Target, an SRPBCC family protein from bacteria: MRIRRRVSIEAAPETVWDVITDLRRASEWAPGFDDYPFISPDWPQQGSKATWRYHAGPLSFDFDLTITESLRGEALQITNRSLFGQGLEVYSFTNSGGITTVWYDGSDQPNEARLIEMMDRTMAGLKTYCERRAKEGSA

Starting nanobody, numbered sequentially rather than by an antibody scheme: QVQLQESGGGLVQPGGSLRLSCAASGSISSSDVVGWYRQAPGKQREPVAISAAFGRTYYAEPVKGRFTISRDNAQNKVYLQMNSLKPEDTAVYYCWLVDAGSFDASWGQGTQVTVSS

The predicted pose of the binder on its target:
């Protein structure tokens, strides 16, 4: 299943890209993204790897991430592998008039309304976080 | 949230077999991850078997070759066939499911398996 989403963010595209790739701070805008047993020292360069550990009560599951394209403020491609399968997540960034549009294209996603809703909440959190950080940096 | 109910546990002699069943109250998608874990008194919970998305299966080392996980998504059931049972397999066995769309986890109340001569 292919999922396409976009969000418009009043921040520089490099700022948004840096927020998405800063895994150790991901939980500040995306609850549940707070356990990374491995992040390679070259993250987020092309070819770098990380492991996200998701906790579901007494269970935990690892998502192995590999960056396959990394152009700061322009493009980010990540493959993921887990017990739920393999996927490709593609982010692209455009900026017009001080507004960055983040385009997300995810292949092999389950076609479930709950996943789509979760993605929309996550992208809304990204927007709020980046816009707040941009205003604080200007102050 | 899907509710799960295990059945099929009991008392069996060493070398015997049991088949555990797990009934789900809702649909199981082929993308969902299902499995079994067990807990003996005074011990940590340990994984037993996993049926991952797209039919892949994984087993803990102590049960490889003796246990088989299967599932019937059309009937919303998960099974654990346990052969060549040993006293060390004595535990409460729990079925679990993780929804691929939300990553919500569900597990049942467990079923007791006792292997004793």
């Amino acid at each position: 299943m292919r999922i396409r989403r976009r969000v418009s963010i009043e921040a520089a595209p490099e700022t948004v890209w840096d927020v998405i790739t800063d895994l150790r701070r991901a939980s500040e805008w995306a609850p549940g993204f707070d356990d990374y047993p491995f992040i390679s020292p070259d993250w987020p360069q092309q070819g770098s790897k990380a492991t996200w550990r998701y906790h579901a009560g007494p269970l935990s599951f690892d998502f192995d991430l590999t960056i396959t394209e990394s152009l700061r403020g322009e493009a980010l491609q990540i493959t993921n592998r887990s017990l739920f399968g393999q996927g490709l997540e593609v982010y692209s960034f455009t900026n017009s008039g001080g507004i960055t549009t983040v385009w997300y294209d995810g292949s092999d996603q389950p076609n479930e309304a709950r996943l789509i809703e979760m993605m929309d909440r996550t992208m809304a959190g990204l927007k709020t976080y980046c816009e707040r950080r941009a205003k604080e940096g200007s102050a | 949230q899907v509710q799960l109910q295990e059945s099929g546990g009991g008392l069996v002699q060493p070398g015997g077999s049991l088949r555990l069943s797990c009934a789900a109250s809702g649909s199981i998608s082929s993308s969902d991850v299902v499995g079994w874990y067990r807990q003996a008194p005074g011990k940590q919970r340990e994984p037993v078997a996993i049926s991952a998305a797209f039919g892949r299966t994984y087993y803990a080392e102590p049960v490889k070759g003796r246990f088989t996980i299967s599932r019937d998504n059309a009937q919303n059931k998960v099974y654990l066939q346990m052969n060549s049972l040993k006293p060390e397999d004595t535990a409460v066995y729990y079925c679990w499911l993780v929804d691929a769309g939300s990553f919500d986890a569900s597990w049942g109340q467990g079923t007791q398996v006792t292997v004793s001569s």

All structures and binding outcomes described here were computed, and none was checked by experiment.

## Design 1: F103V

The interface with the target after F103V was predicted to be less stable. In the starting nanobody, F103 in CDR3 packed against target Y54, F63 and F84, while its backbone formed a hydrogen bond to Y54. With valine, the complex could not be modelled with confidence. Valine is hydrophobic too, but it is short and branches close to the backbone, so it probably could not reach across this aromatic cluster. The starting sequence remained the incumbent, the best design so far.

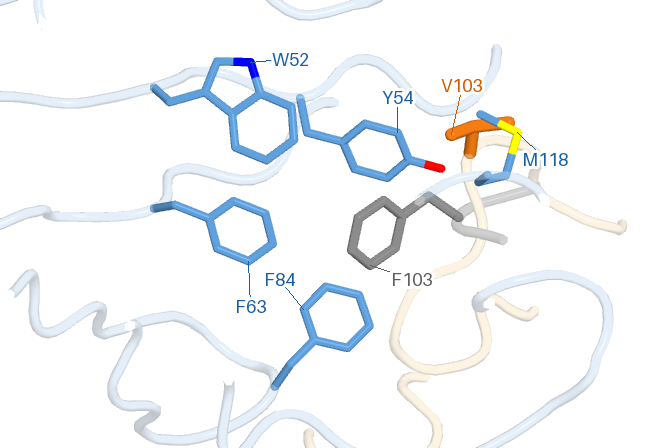
F103V is shown with target W52, Y54, F63, F84 and M118, with the old side chain in gray, the new one in orange and target residues in blue. Only one of the repeated predictions is pictured each time, with dashes for its possible hydrogen bonds; some don't hold up in repeat predictions, and the text doesn't count them.

## Design 2: W96G/G101S

The W96G/G101S change greatly hurt predicted binding. W96, at the base of CDR3, had rested on target L59 and F61, whereas G101 had only grazed target E112, R114, L115 and M118. No reliable binding geometry emerged for the variant. Removing the tryptophan gave up a broad hydrophobic surface, and serine may have restricted a loop conformation open to glycine. This design could not separate the two effects, and neither substitution was kept.

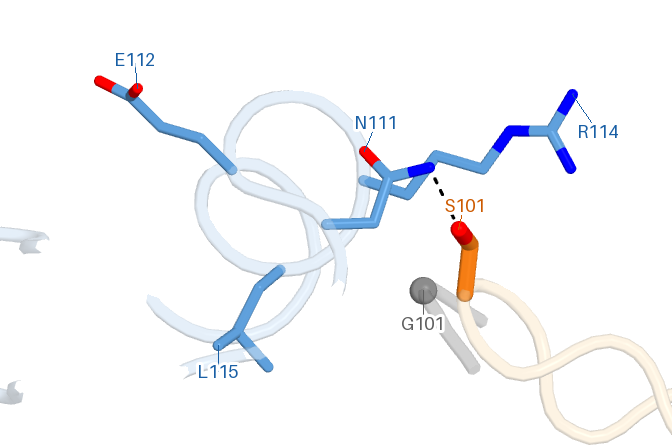
G101S is shown with target N111, E112, R114 and L115.

## Design 3: F54E/D104E

Predicted affinity for the F54E/D104E variant went up. In CDR2, F54 had made marginal contact with target F84, and its replacement E54 just brushed target G85. In CDR3, D104 had lain at the fringe of target Y54 and R114, and E104 kept only the faint contact with Y54. Elsewhere, framework W107 gained packing on target L59, while binder A100 lost its packing on target F84.

These small shifts did not clearly explain the gain. Glutamate may have suited a largely exposed position better than phenylalanine, and the extra methylene at 104 gave that carboxylate more reach, but neither substitution could be credited alone. The pair was carried forward as the new incumbent.

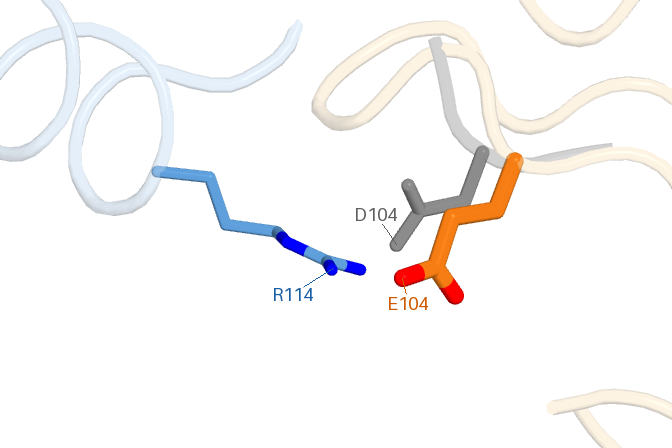
D104E is shown with target R114.

## Design 4: V98Y

With V98Y, the modelled interface was much less stable. V98 in CDR3 had fitted against target F61 and F84, and the tyrosine variant could not be placed confidently on the target. A compact aliphatic side chain can nestle against two aromatic rings where a large phenol may have no room, so crowding was a likely cause. Valine stayed.

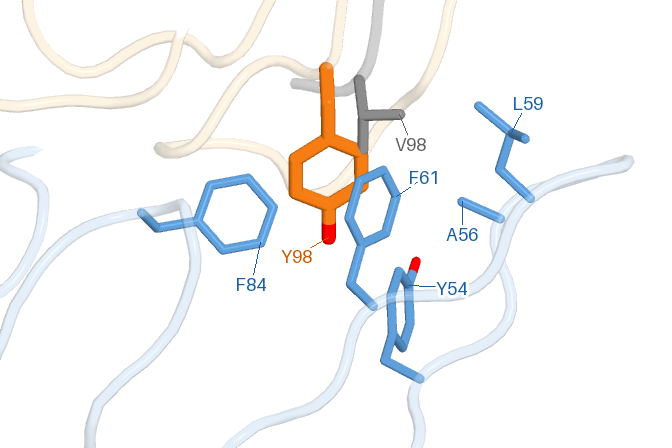
V98Y is shown with target Y54, A56, L59, F61 and F84.

## Design 5: R56P

R56P was predicted to hurt binding. R56 in CDR2 had formed hydrogen bonds to the backbone of target S82 and L83, whereas proline made no lasting contact with the target. Binder Y58 also lost its packing on target L83, and binder W107 lost its packing on target L59. Proline has no hydrogen-bond donor and constrains the backbone, so it probably both removed a polar anchor and disturbed CDR2. Arginine was retained.

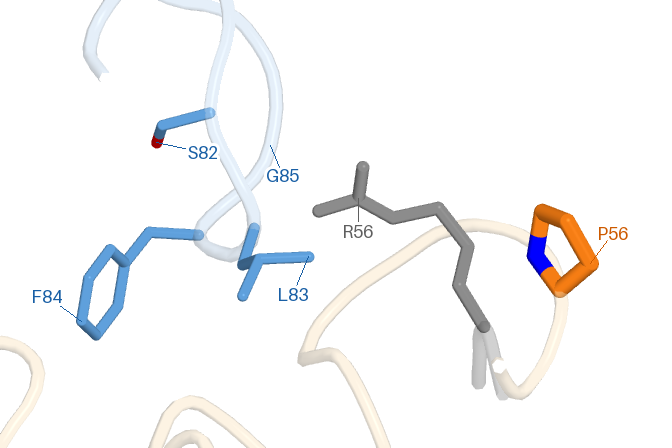
R56P is shown with target S82, L83, F84 and G85.

## Design 6: F103L

Computed affinity rose with F103L. Leucine preserved the packing that phenylalanine had made on target Y54, F63 and F84, kept the backbone hydrogen bond to Y54, and added packing on target W52. Framework R45 also came to rest against target P58.

Set beside F103V, this suggested that the site needed hydrophobic reach and the right shape more than an aromatic ring. Leucine extends one carbon farther than valine and may have settled among the target's rings more easily than a flat phenyl group. The variant became the incumbent.

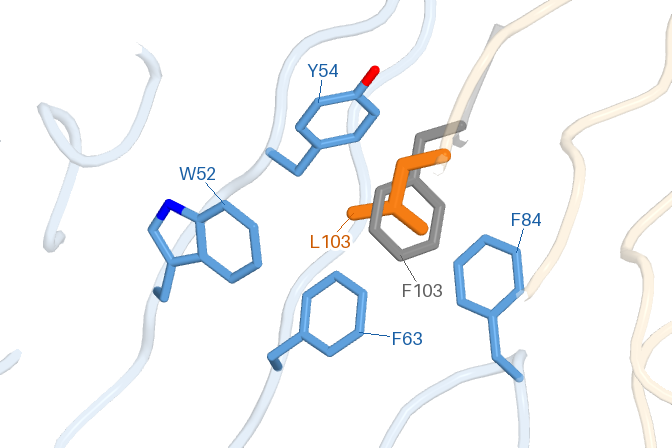
F103L is shown with target W52, Y54, F63 and F84.

## Design 7: V33L

The predicted interface became less stable after V33L. V33 in CDR1 had packed on target L83 and F84, and leucine kept both contacts while also reaching target F61. The contacts alone therefore did not account for the decline. The longer side chain may have been strained in a space that valine already filled, a reminder that touching more residues need not mean fitting better. The substitution was dropped.

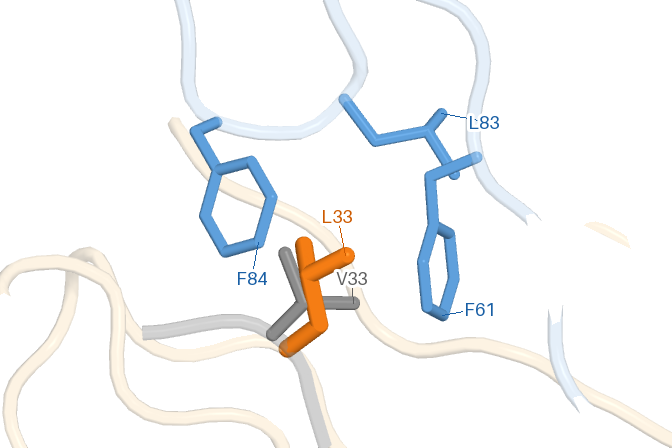
V33L is shown with target F61, L83 and F84.

## Design 8: S31D

The S31D change was about neutral for predicted binding. S31 in CDR1 had lain against target P110, while aspartate only skimmed target F84. Trading that contact for a charge with no partner made little difference, which suggested a peripheral position. The incumbent kept its serine.

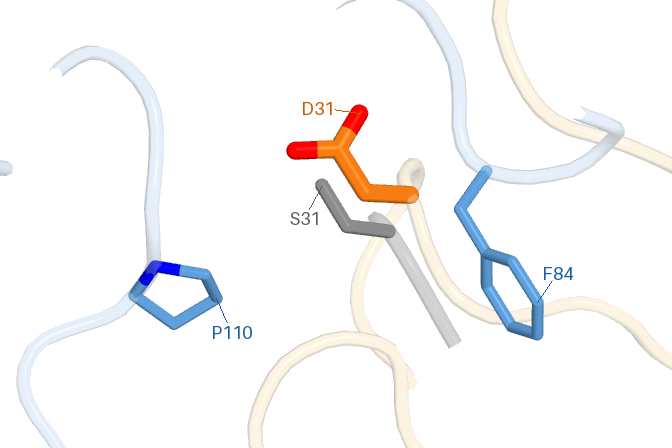
S31D is shown with target F84 and P110.

## Design 9: S102T

Expected affinity for the S102T variant went up. S102 in CDR3 had both packed on target R114 and formed a hydrogen bond to it. Threonine lost the hydrogen bond but kept the packing and extended it to target M118, on the same face of the helix. Its extra methyl group plausibly suited the nonpolar surface offered by methionine and the arginine's aliphatic stem. S102T joined F54E, F103L and D104E in the new incumbent.

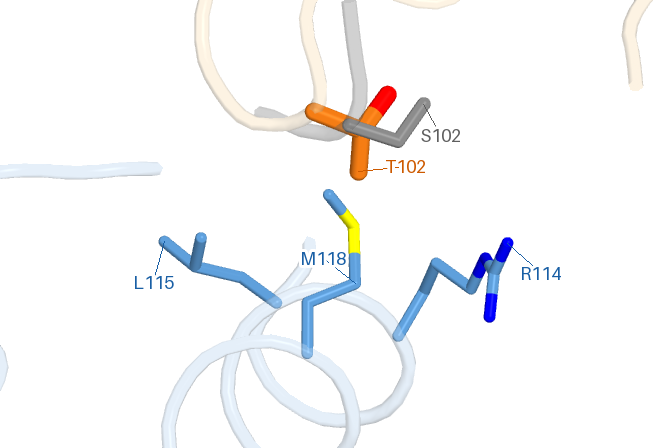
S102T is shown with target R114, L115 and M118.

## Design 10: V33L/E54F

After V33L/E54F, the computed interface was far less stable. L33 again added target F61 to the contacts with L83 and F84. Binder E54 had sat loosely beside target R81, G85 and Q86, and the restored phenylalanine only grazed F84 and G85. Binder I50, A105 and W107 gained packing on target L83, A56 and G57, respectively. However, binder R56 lost its hydrogen bond to target S82, binder T102 left target M118, and binder W107 left target L59.

V33L alone had cost less in an earlier incumbent, which hinted that losing the glutamate added to the damage, although the pair did not isolate that effect. Neither substitution was kept.

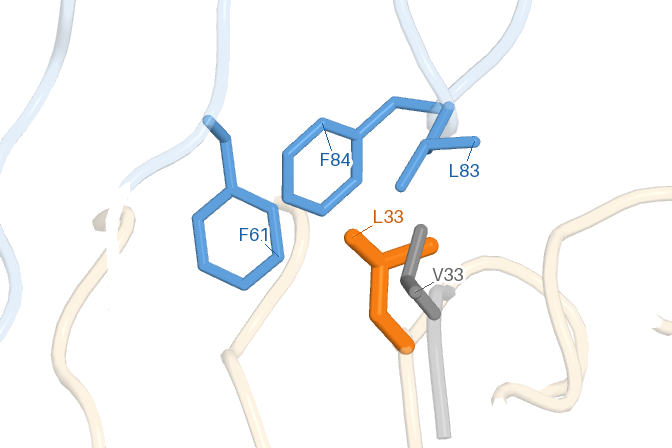
V33L is shown with target F61, L83 and F84.

## Design 11: A52Y

In the predictions, A52Y hurt binding severely. A52 in CDR2 had packed directly on target L83, and with tyrosine no dependable model of the complex was obtained. Alanine's small size probably let CDR2 approach closely enough for the neighboring binder A53 to form a backbone hydrogen bond with L83. A bulky ring would be expected to obstruct that approach. Alanine stayed.

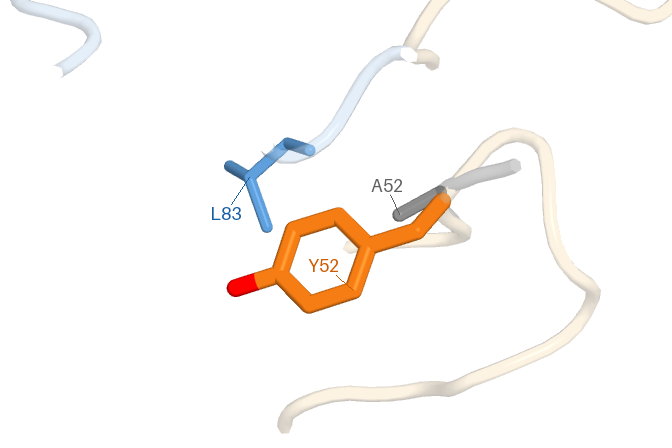
A52Y is shown beside target L83, with the variant laid onto the earlier design's pose.

## Design 12: V33F/A100L

Predicted affinity fell sharply for V33F/A100L, and the nanobody was modelled in a different orientation. Where V33 had packed on target L83 and F84, phenylalanine met only F84. A100 in CDR3 had also packed on target F84 in the incumbent, but leucine lay against target L115 instead. Enlarging two side chains that converged on F84 may have made the original arrangement untenable, though their separate shares were unclear. The incumbent was unchanged.

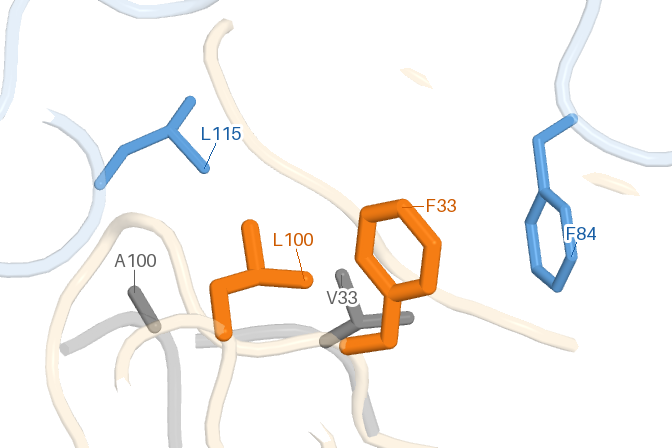
V33F/A100L is shown with target F84 and L115, with the old binder laid onto the new pose.

## Design 13: A100L

With A100L alone, the modelled interface was much less stable. Leucine kept alanine's packing on target F84 and added target P110, and binder A105 gained contact with target A56. Against this, binder E104 lost the salt bridge it made to target R114 in the incumbent, binder T102 lost target M118, and binder W107 lost target L59. The larger side chain seemed to shift CDR3, gaining a local contact at the expense of several others. It was enough to cause a large predicted loss without V33F, and it was discarded.

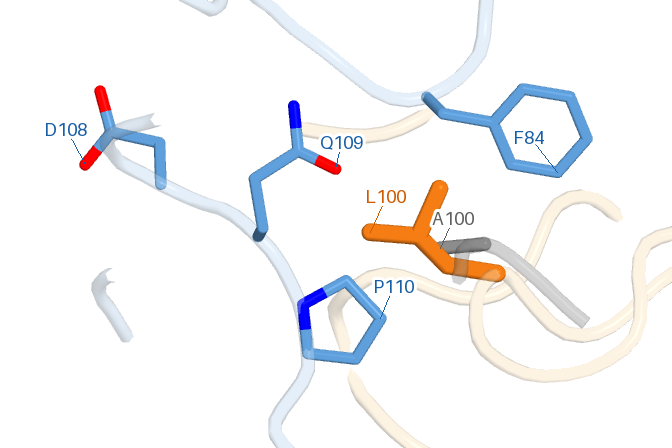
A100L is shown with target F84, D108, Q109 and P110.

## Design 14: W96G

W96G on its own was strongly detrimental to predicted binding. The tryptophan had covered target L59 and F61, whereas glycine made no persistent contact, and binder T102 also slipped off target M118. Losing the indole probably left a hydrophobic gap and loosened the base of CDR3. This substitution could thus have accounted for the result of design 2, although the effect of G101S remained unknown. Tryptophan was retained.

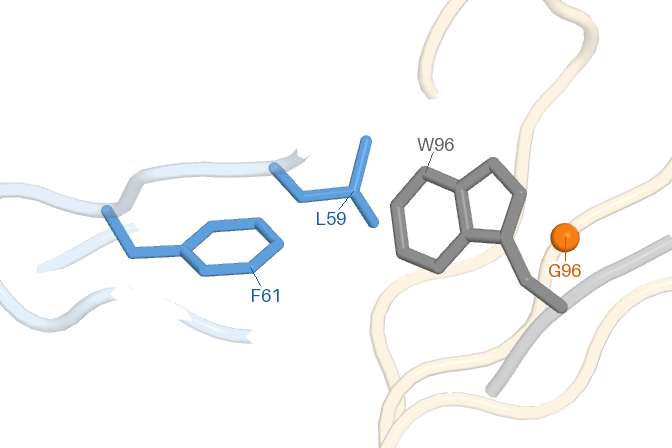
W96G is shown with target L59 and F61.

## Design 15: E54L

Computed affinity for the E54L variant dropped steeply. Glutamate had only lightly touched target R81, G85 and Q86, and leucine had no steady contact at all. Binder T102 again lost its packing on target M118. Such slight contacts did not explain so large an effect. Still, both leucine and phenylalanine at this position appeared in designs that fared worse than their glutamate counterparts, consistent with a preference for a polar or acidic residue near target R81. Glutamate stayed.

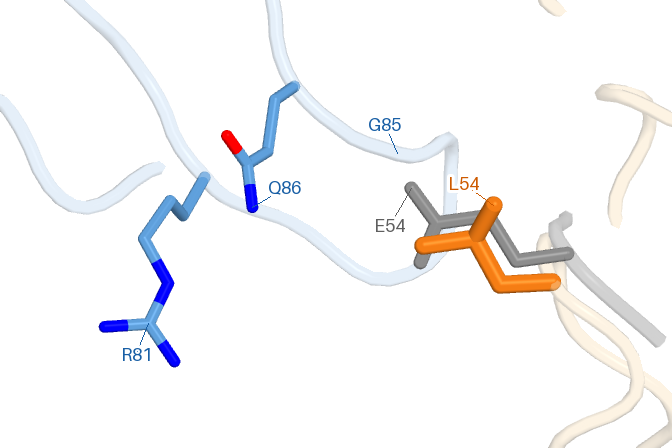
E54L is shown with target R81, G85 and Q86.

## The best design and what the target favored

The best design overall was design 9, which carried F54E/S102T/F103L/D104E. Its interface was modelled with confidence, and its predicted binding was far better than that of the starting nanobody.

Final sequence: QVQLQESGGGLVQPGGSLRLSCAASGSISSSDVVGWYRQAPGKQREPVAISAAEGRTYYAEPVKGRFTISRDNAQNKVYLQMNSLKPEDTAVYYCWLVDAGTLEASWGQGTQVTVSS

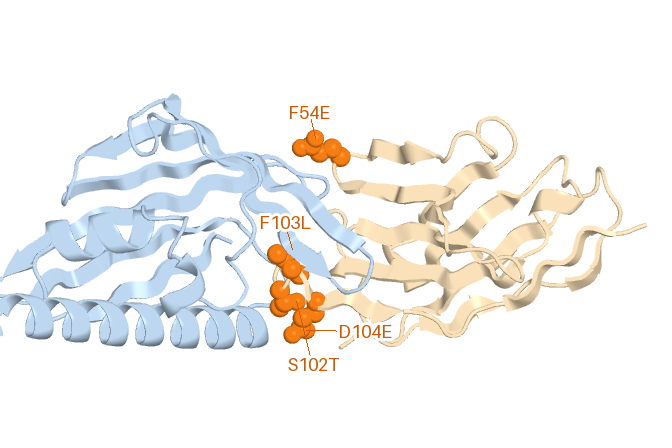
The whole final complex is shown with the target in pale blue, the binder in pale orange and the side chains at F54E/S102T/F103L/D104E as orange spheres.

The predictions favored hydrophobic side chains matched in size to each site. Binder W96 supplied a broad surface for target L59 and F61, flanked by framework Y37 and W107. At binder position 103, leucine suited the cluster of target W52, Y54, F63 and F84 better than phenylalanine, while valine fared worse than phenylalanine. Around target L83 and F84, compact residues were preferred: binder V33, A52, V98 and A100 all fared better than the larger replacements tried.

Around this core, the models favored arginine at binder position 56 for hydrogen bonds to the target backbone at S82 and L83, and glutamate over a hydrophobic residue at binder position 54. Against the target helix, threonine was preferred at binder position 102 to pack on R114 and M118. Binder E104 formed a salt bridge with R114, though its contribution was never isolated. The predictions argued against adding bulk around target L83 and F84, stripping the side chain from binder position 96, placing proline at binder position 56, or putting a hydrophobic residue beside target R81.